# Editing a minibinder against methylmalonyl-CoA epimerase

The target is methylmalonyl-CoA epimerase from an unclassified Candidatus Tectomicrobia organism.

Target sequence: MFKEVHHIGIAAADMEAALRLYVEGAGARLIGREPSRDGTMEIAMLWLGNAFLEILAPRQGESAIRKFIERRGEGLHHVAYEVADIEGEFARLKSAGCELIDEKPRPGAMGSTIAFLKPKSTGGVLWELVVPGAGERKG

Starting binder, the first template for edits: GLTRKELLEKLITDLIGAKQQLPKYKASLKQTQKNQEEQPSIESDDLAVVYTQAVASTKNNIQRLIRDIKEVLS

A model of the two together, with the target as the first chain:
Amino acid sequence: MFKEVHHIGIAAADMEAALRLYVEGAGARLIGREPSRDGTMEIAMLWLGNAFLEILAPRQGESAIRKFIERRGEGLHHVAYEVADIEGEFARLKSAGCELIDEKPRPGAMGSTIAFLKPKSTGGVLWELVVPGAGERKG
Amino acid sequence: GLTRKELLEKLITDLIGAKQQLPKYKASLKQTQKNQEEQPSIESDDLAVVYTQAVASTKNNIQRLIRDIKEVLS
Repeated sequence: MFKEVHHIGIAAADMEAALRLYVEGAGARLIGREPSRDGTMEIAMLWLGNAFLEILAPRQGESAIRKFIERRGEGLHHVAYEVADIEGEFARLKSAGCELIDEKPRPGAMGSTIAFLKPKSTGGVLWELVVPGAGERKG
Repeated sequence: GLTRKELLEKLITDLIGAKQQLPKYKASLKQTQKNQEEQPSIESDDLAVVYTQAVASTKNNIQRLIRDIKEVLS
């Protein structure tokens, strides 16, 4: 079963504007920033006191996140649920009729292990399952 | 911990798995991009971000596994 909401992924056109809004406007604390694995977007993790906000902003050039923003606008992209046993959750969700994107969990940001489900099997919401990396403790 | 042999066997098994998974992610990304052009939807825009990162993550994992295997063998 899902332990808790780990983070909310947010598509933002401009990282600096998003950081001003969430850090200065909402009081979230910037934990870290890094480029995505393919270098096409920047990822910032913000701590809100009970969950993270994960800001996804395009870097220079073409990218899937830029296309998402052009078609959908800025806003919510996905919800990530922390799980203790990601393999067990795969079996349970598959048995419940959910369609998994990944055949196996894979590495995510900051040393995490992740897997996504297809939104049409989860009510139109892009679900991520996450096991946090060993060094991620912030609260 | 693992013996040197057990570590090498695990790394090779993981490398084989990653190499099998990479073309599946690439095919899914191509189909998603085709859907974005021909049958656009909320889901295809979501999935394009996910599959793009999955391809990149798997490529990076393959390179890491190759490097780790070389280190064990040196």

All structures and binding changes here are computed predictions, not laboratory measurements.

1. As for Gln21→Leu with Leu47→Ile, the binder ends up with about the same predicted binding as before. Leu21 rests against the target's Glu103 and Lys104, where glutamine only grazed Glu103, and Ile47 reaches target Pro119 while staying on Ile101. However, the binder's Lys24 loses its salt bridge to Glu103 and its Tyr25 changes partners, so gains and losses may cancel. The template stays.

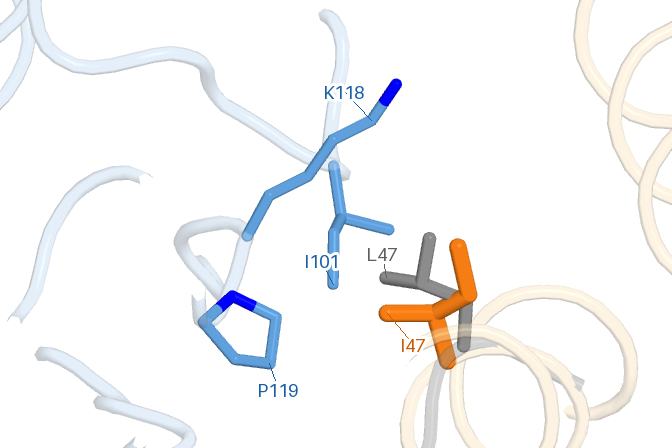
Leu47→Ile beside target Ile101, Lys118 and Pro119, with the old side chain gray, the new one orange and target residues blue. The close-ups each come from a single predicted structure, whose polar contacts are dashed; some don't hold up in repeat predictions, and the text doesn't count them.

2. After Thr52→Ser and Ala56→Val, the binder is expected to hold the target about as tightly as the template does. Position 52 is marginal with either side chain, and Val56 meets the same target residues as alanine, Arg37 and Asp38. Some packing appears elsewhere, perhaps offset by a lost hydrogen bond from binder Gln53 to Asp38. Neither edit is kept.

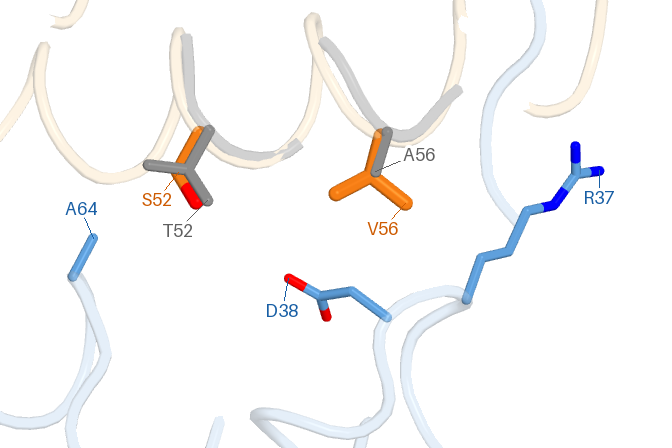
Ala56→Val and Thr52→Ser with target Arg37, Asp38 and Ala64.

3. Introduced into the template, Val49→Leu, Ala54→Tyr and Ser57→Tyr produce a large predicted loss in binding. In the template, Val49 sits against target Ala64, Ile65 and His77, Ala54 against Arg106, and Ser57 hydrogen-bonds to the Pro107 backbone. The mutant cannot be placed reliably and is dropped. Enlarging three side chains on one helix face may crowd the interface.

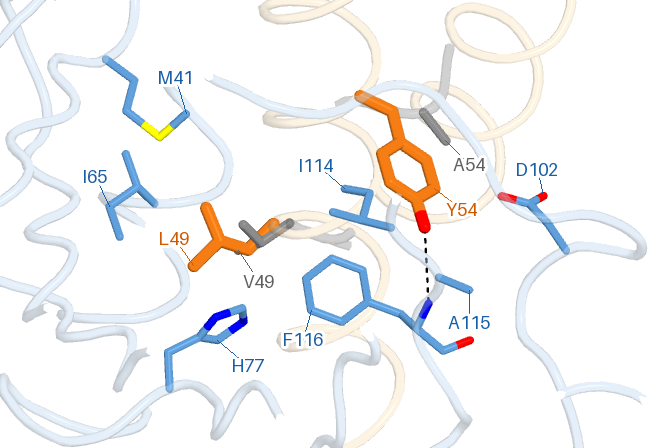
Val49→Leu and Ala54→Tyr with target Ile65, His77, Asp102 and Phe116.

4. Asp45→Gln and Tyr51→Val: predicted binding deteriorates sharply versus the template. Neutral glutamine cannot reproduce the salt bridge from Asp45 to target Arg71, and valine has less reach than the tyrosine lying on target Ile101. Either could be responsible, since no dependable complex emerges to examine. Both edits are discarded.

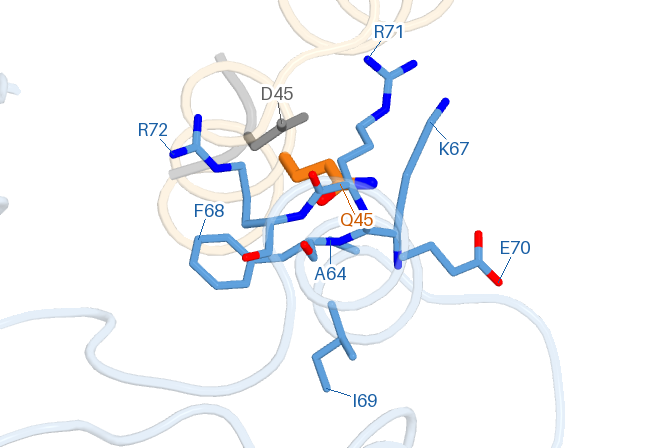
Asp45→Gln, overlaid on the template's pose, near target Phe68, Arg71 and Arg72.

5. With Gln21→Arg and Ala54→Ile, the binder ends up binding better in the prediction. Ile54 extends alanine's contact with target Arg106 to Ile101 and Asp102, while Arg21 lies along target Glu103 and Lys104. Binder Tyr25 shifts to Glu103, and Gln53 adds a hydrogen bond to the target's Arg37 backbone. Leu21 made similar contacts in mutant 1 without a net gain, which suggests, without proving, that the added hydrophobic bulk at 54 helps. This mutant becomes the template.

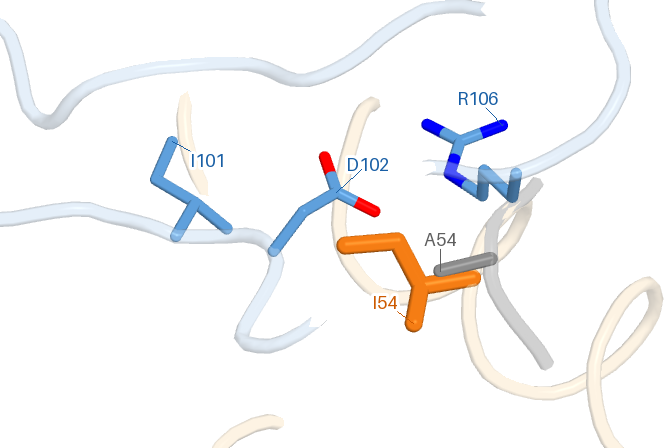
Ala54→Ile with target Ile101, Asp102 and Arg106.

6. After Leu47→Tyr, Val50→Ile and Tyr51→Ile, the modelled hold on the target is far looser than the template's. Tyr47 still meets target Ile101, and Ile50 still meets Ile101, Phe116 and Leu126, so the extra bulk finds no new partners. Ile51 loses Ile101, and binder Glu43 loses both target Pro119 and its hydrogen bond to the Lys120 backbone. The helix may seat less well, and the edits are dropped.

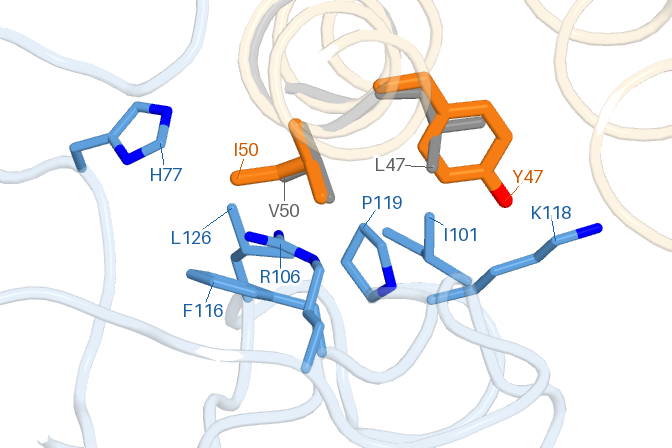
Val50→Ile and Leu47→Tyr with target Ile101, Phe116, Pro119 and Leu126.

7. Made in the template, Arg21→Gln and Asp45→Gln cause a large loss in computed binding. The edits remove the arginine lying against target Glu103 and Lys104, and the aspartate that touches target Phe68 and pairs with Arg71. No trustworthy arrangement is found, and the template stays. Asp45→Gln also featured in mutant 4, so the missing negative charge is a likely cause, though it is not isolated.

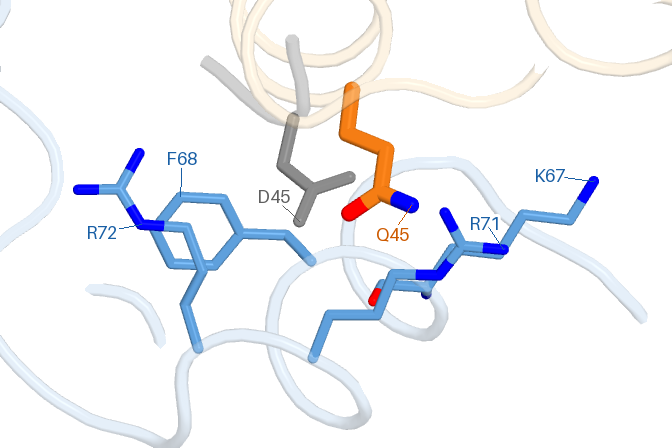
Asp45→Gln with target Lys67, Phe68, Arg71 and Arg72.

8. Ile42→Gln, Asn60→Lys and Arg67→Lys: predicted binding improves over the template. Lys60 donates a hydrogen bond to the backbone of target Arg37, which the shorter asparagine hardly reached. Gln42 keeps isoleucine's contact with target Arg72 and may be a more suitable polar neighbor for it. Binder position 67 has no lasting contact either way. The new bond is the most visible explanation, but the edits are carried forward together as the new template.

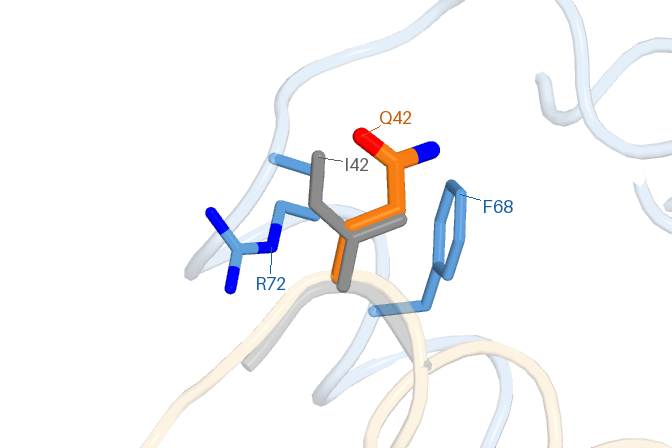
Ile42→Gln with target Phe68 and Arg72.

9. As for Arg21→Gln with Gln36→Ala, the binder is predicted to end up binding far worse. Gln21 only brushes target Glu103 and Lys104, and binder Lys24 loses its salt bridge to Glu103. Ala36 gives up the backbone hydrogen bond that linked Gln36 with target Arg71. The first helix thus seems to loosen in two places, with neither clearly to blame. The template is unchanged.

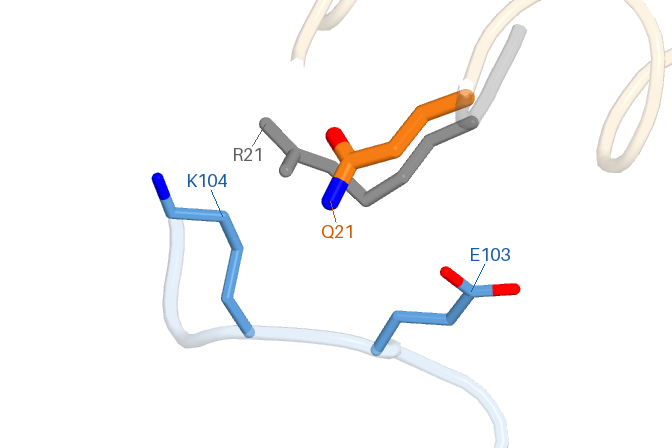
Arg21→Gln with target Glu103 and Lys104.

10. After Glu43→Phe, Gln53→Tyr and Ser57→Asp, the binder is expected to hold on much more loosely than the template. There, Glu43 lies against target Pro119 and Lys120, Gln53 hydrogen-bonds to target Asp38 and the Arg37 backbone, and Ser57 touches Arg37. Aromatic rings may fit these sites poorly, and Asp57 could repel Asp38, but the mutant's placement is too uncertain to tell. It is set aside.

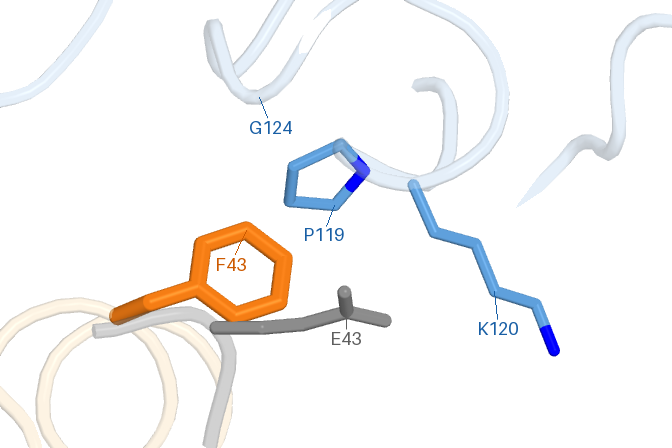
Glu43→Phe, overlaid on the template's pose, near target Pro119, Lys120 and Gly124.

11. Introduced into the template, Gln36→Phe and Gln53→Phe produce a steep fall in predicted binding, with no credible bound structure. Gln36 had a backbone hydrogen bond with target Arg71, while Gln53 bonded to target Arg37 and Asp38 and leaned on Met41. A phenyl ring cannot replace an amide's hydrogen bonds, so position 53 is a suspect here as in mutant 10. Neither edit is retained.

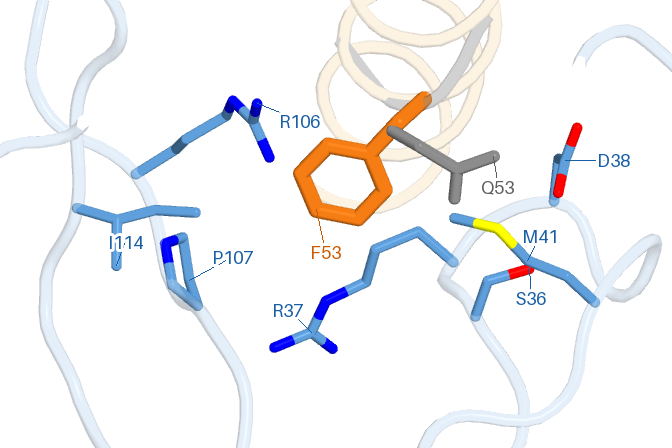
Gln53→Phe, overlaid on the template's pose, near target Arg37, Asp38 and Met41.

12. Lys24→Arg and Asp46→Leu: modelled binding improves over the template. Arg24 preserves lysine's salt bridge to target Glu103. Leu46 keeps aspartate's contacts with target Pro119 and Leu126 and adds Phe68 and His77. Burying a carboxylate among mostly nonpolar groups is costly, so leucine probably supplies the gain, although Arg24 may contribute. Both edits enter the template.

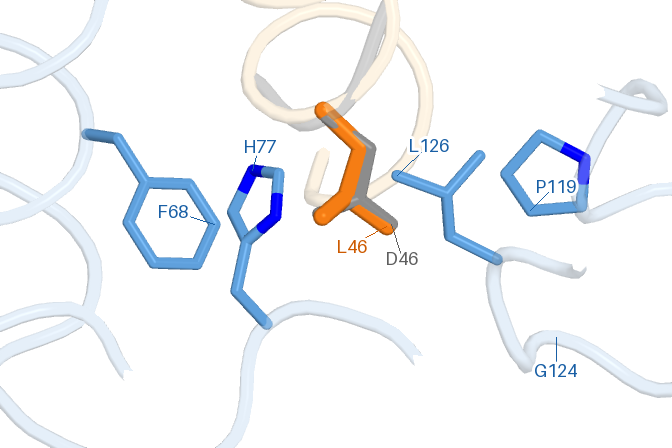
Asp46→Leu with target Phe68, His77, Pro119 and Leu126.

13. With Val49→Leu and Lys60→Arg, the binder ends up with worse predicted binding. Leu49 adds target Phe68 to valine's partners, and Arg60 keeps the bond to the target's Arg37 backbone while also lying against that residue. Despite further packing elsewhere, binder Glu37 loses its salt bridge to target Lys67, and binder Gln53 and Ala56 lose contacts with Arg37. The larger side chains may nudge the binder away from these partners. The template stays.

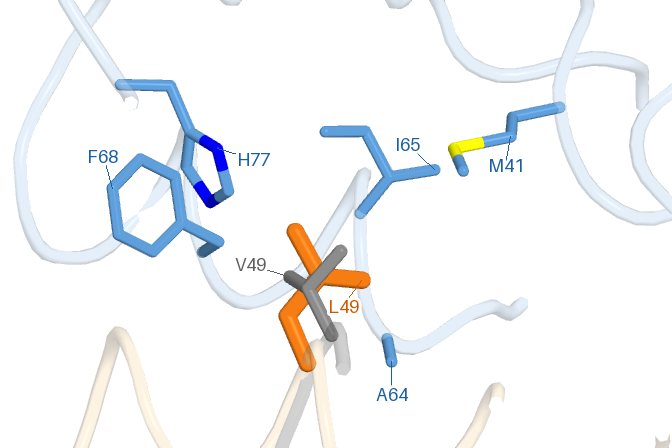
Val49→Leu with target Ala64, Ile65, Phe68 and His77.

14. After Tyr25→Leu, Val50→Gln and Gln53→Met, the computed grip is far weaker than the template's, and the binder has no reliable placement. Glutamine brings a polar amide to where Val50 meets the target's hydrophobic Ile101, Phe116 and Leu126. The other edits remove side chains that hydrogen-bond to the target, Tyr25 at Glu103 and Gln53 at Arg37 and Asp38. Any of these could be costly, and none is kept.

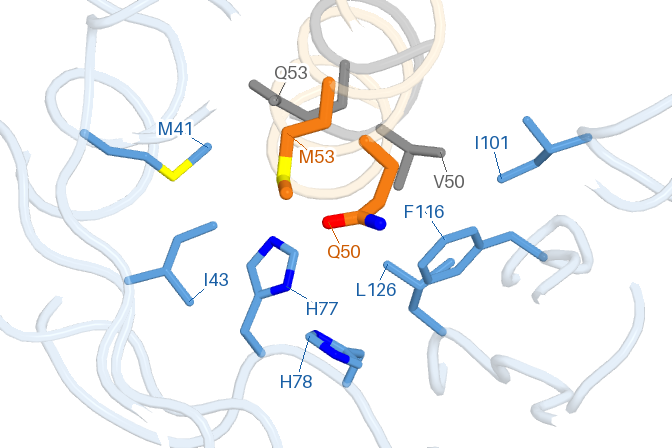
Gln53→Met and Val50→Gln with target Met41, Ile101, Phe116 and Leu126.

15. Placed in the template, Tyr25→Phe and Glu43→Ile bring a large loss in expected binding. Tyr25 had a hydrogen bond to the target's Glu103 backbone, and Glu43 to its Lys120 backbone. Phenylalanine lacks the hydroxyl and isoleucine the carboxylate, so both anchors presumably go, though there is no convincing complex to confirm it. The edits are discarded.

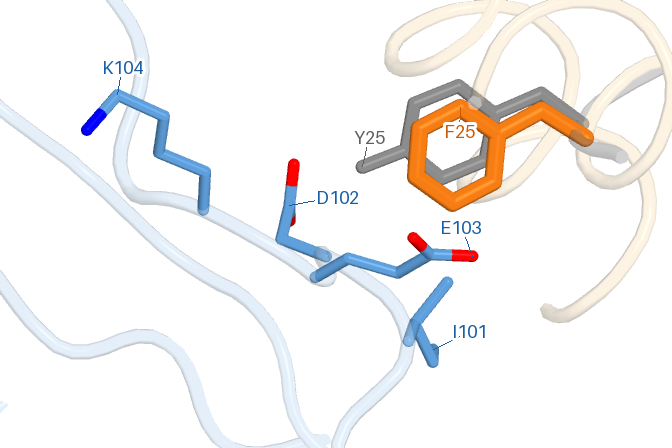
Tyr25→Phe, overlaid on the template's pose, near target Asp102, Glu103 and Lys104.

16. Glu43→Asp, Leu46→Arg and Val50→Ser: predicted binding deteriorates greatly versus the template. The binder adopts a different pose, with Arg46 against target Trp47 and salt-bridged to Glu136, Ser50 on target Phe52, and Asp43 scarcely engaged. Charged and polar replacements for Leu46 and Val50 probably no longer suit the target's patch around Phe68, Phe116 and Leu126. The template stands.

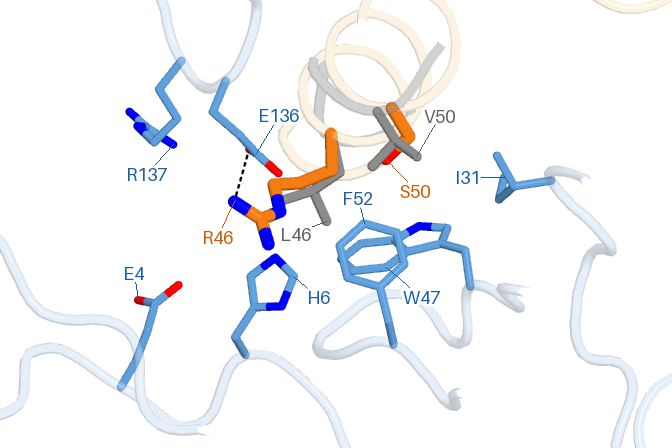
Leu46→Arg and Val50→Ser, with the old binder overlaid on the new pose, near target Trp47, Phe52 and Glu136.

The best design overall is mutant 12, which has a confidently modelled interface and is predicted to bind far better than the start. It carries Gln21→Arg, Lys24→Arg, Ile42→Gln, Asp46→Leu, Ala54→Ile, Asn60→Lys and Arg67→Lys.

Final sequence: GLTRKELLEKLITDLIGAKQRLPRYKASLKQTQKNQEEQPSQESDLLAVVYTQIVASTKKNIQRLIKDIKEVLS

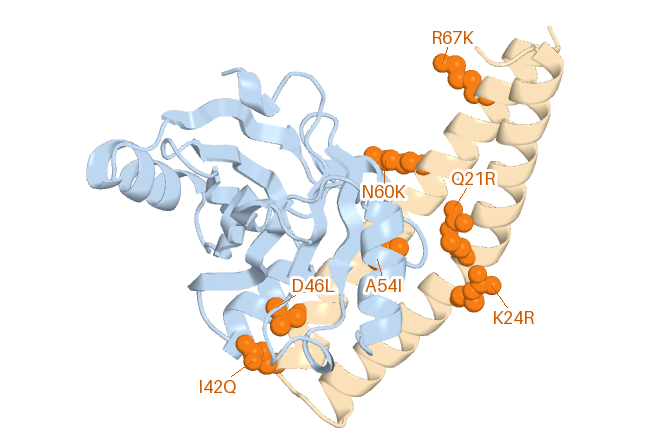
The whole final complex, with the target pale blue, the binder pale orange and side chains that differ from the start as orange spheres.

The predictions favor a hydrophobic face on the binder's second helix. Leu46, Val49 and Val50 cover the target surface formed by Ile65, Phe68, His77, Phe116 and Leu126, while binder Leu47, Tyr51 and Ile54 gather around target Ile101. Larger aliphatic side chains at 46 and 54 accompany gains, whereas enlarging 49 or 50 accompanies losses.

Around that core, they favor polar anchors on the binder: acidic Asp45 for target Arg71 and Arg72, Glu37 for target Lys67, and the Gln53 amide for the target's Arg37–Asp38 loop. Binder Tyr25, Glu43 and Lys60 hydrogen-bond to the target backbone, and long basic side chains at 21 and 24 face target Glu103.

They disfavor neutralizing binder Asp45, putting polar groups at 46 or 50, shortening Tyr51, and exchanging hydrogen-bonding anchors for nonpolar or aromatic side chains. Because every mutant combines edits, each of these preferences is an inference about a position that was never changed alone.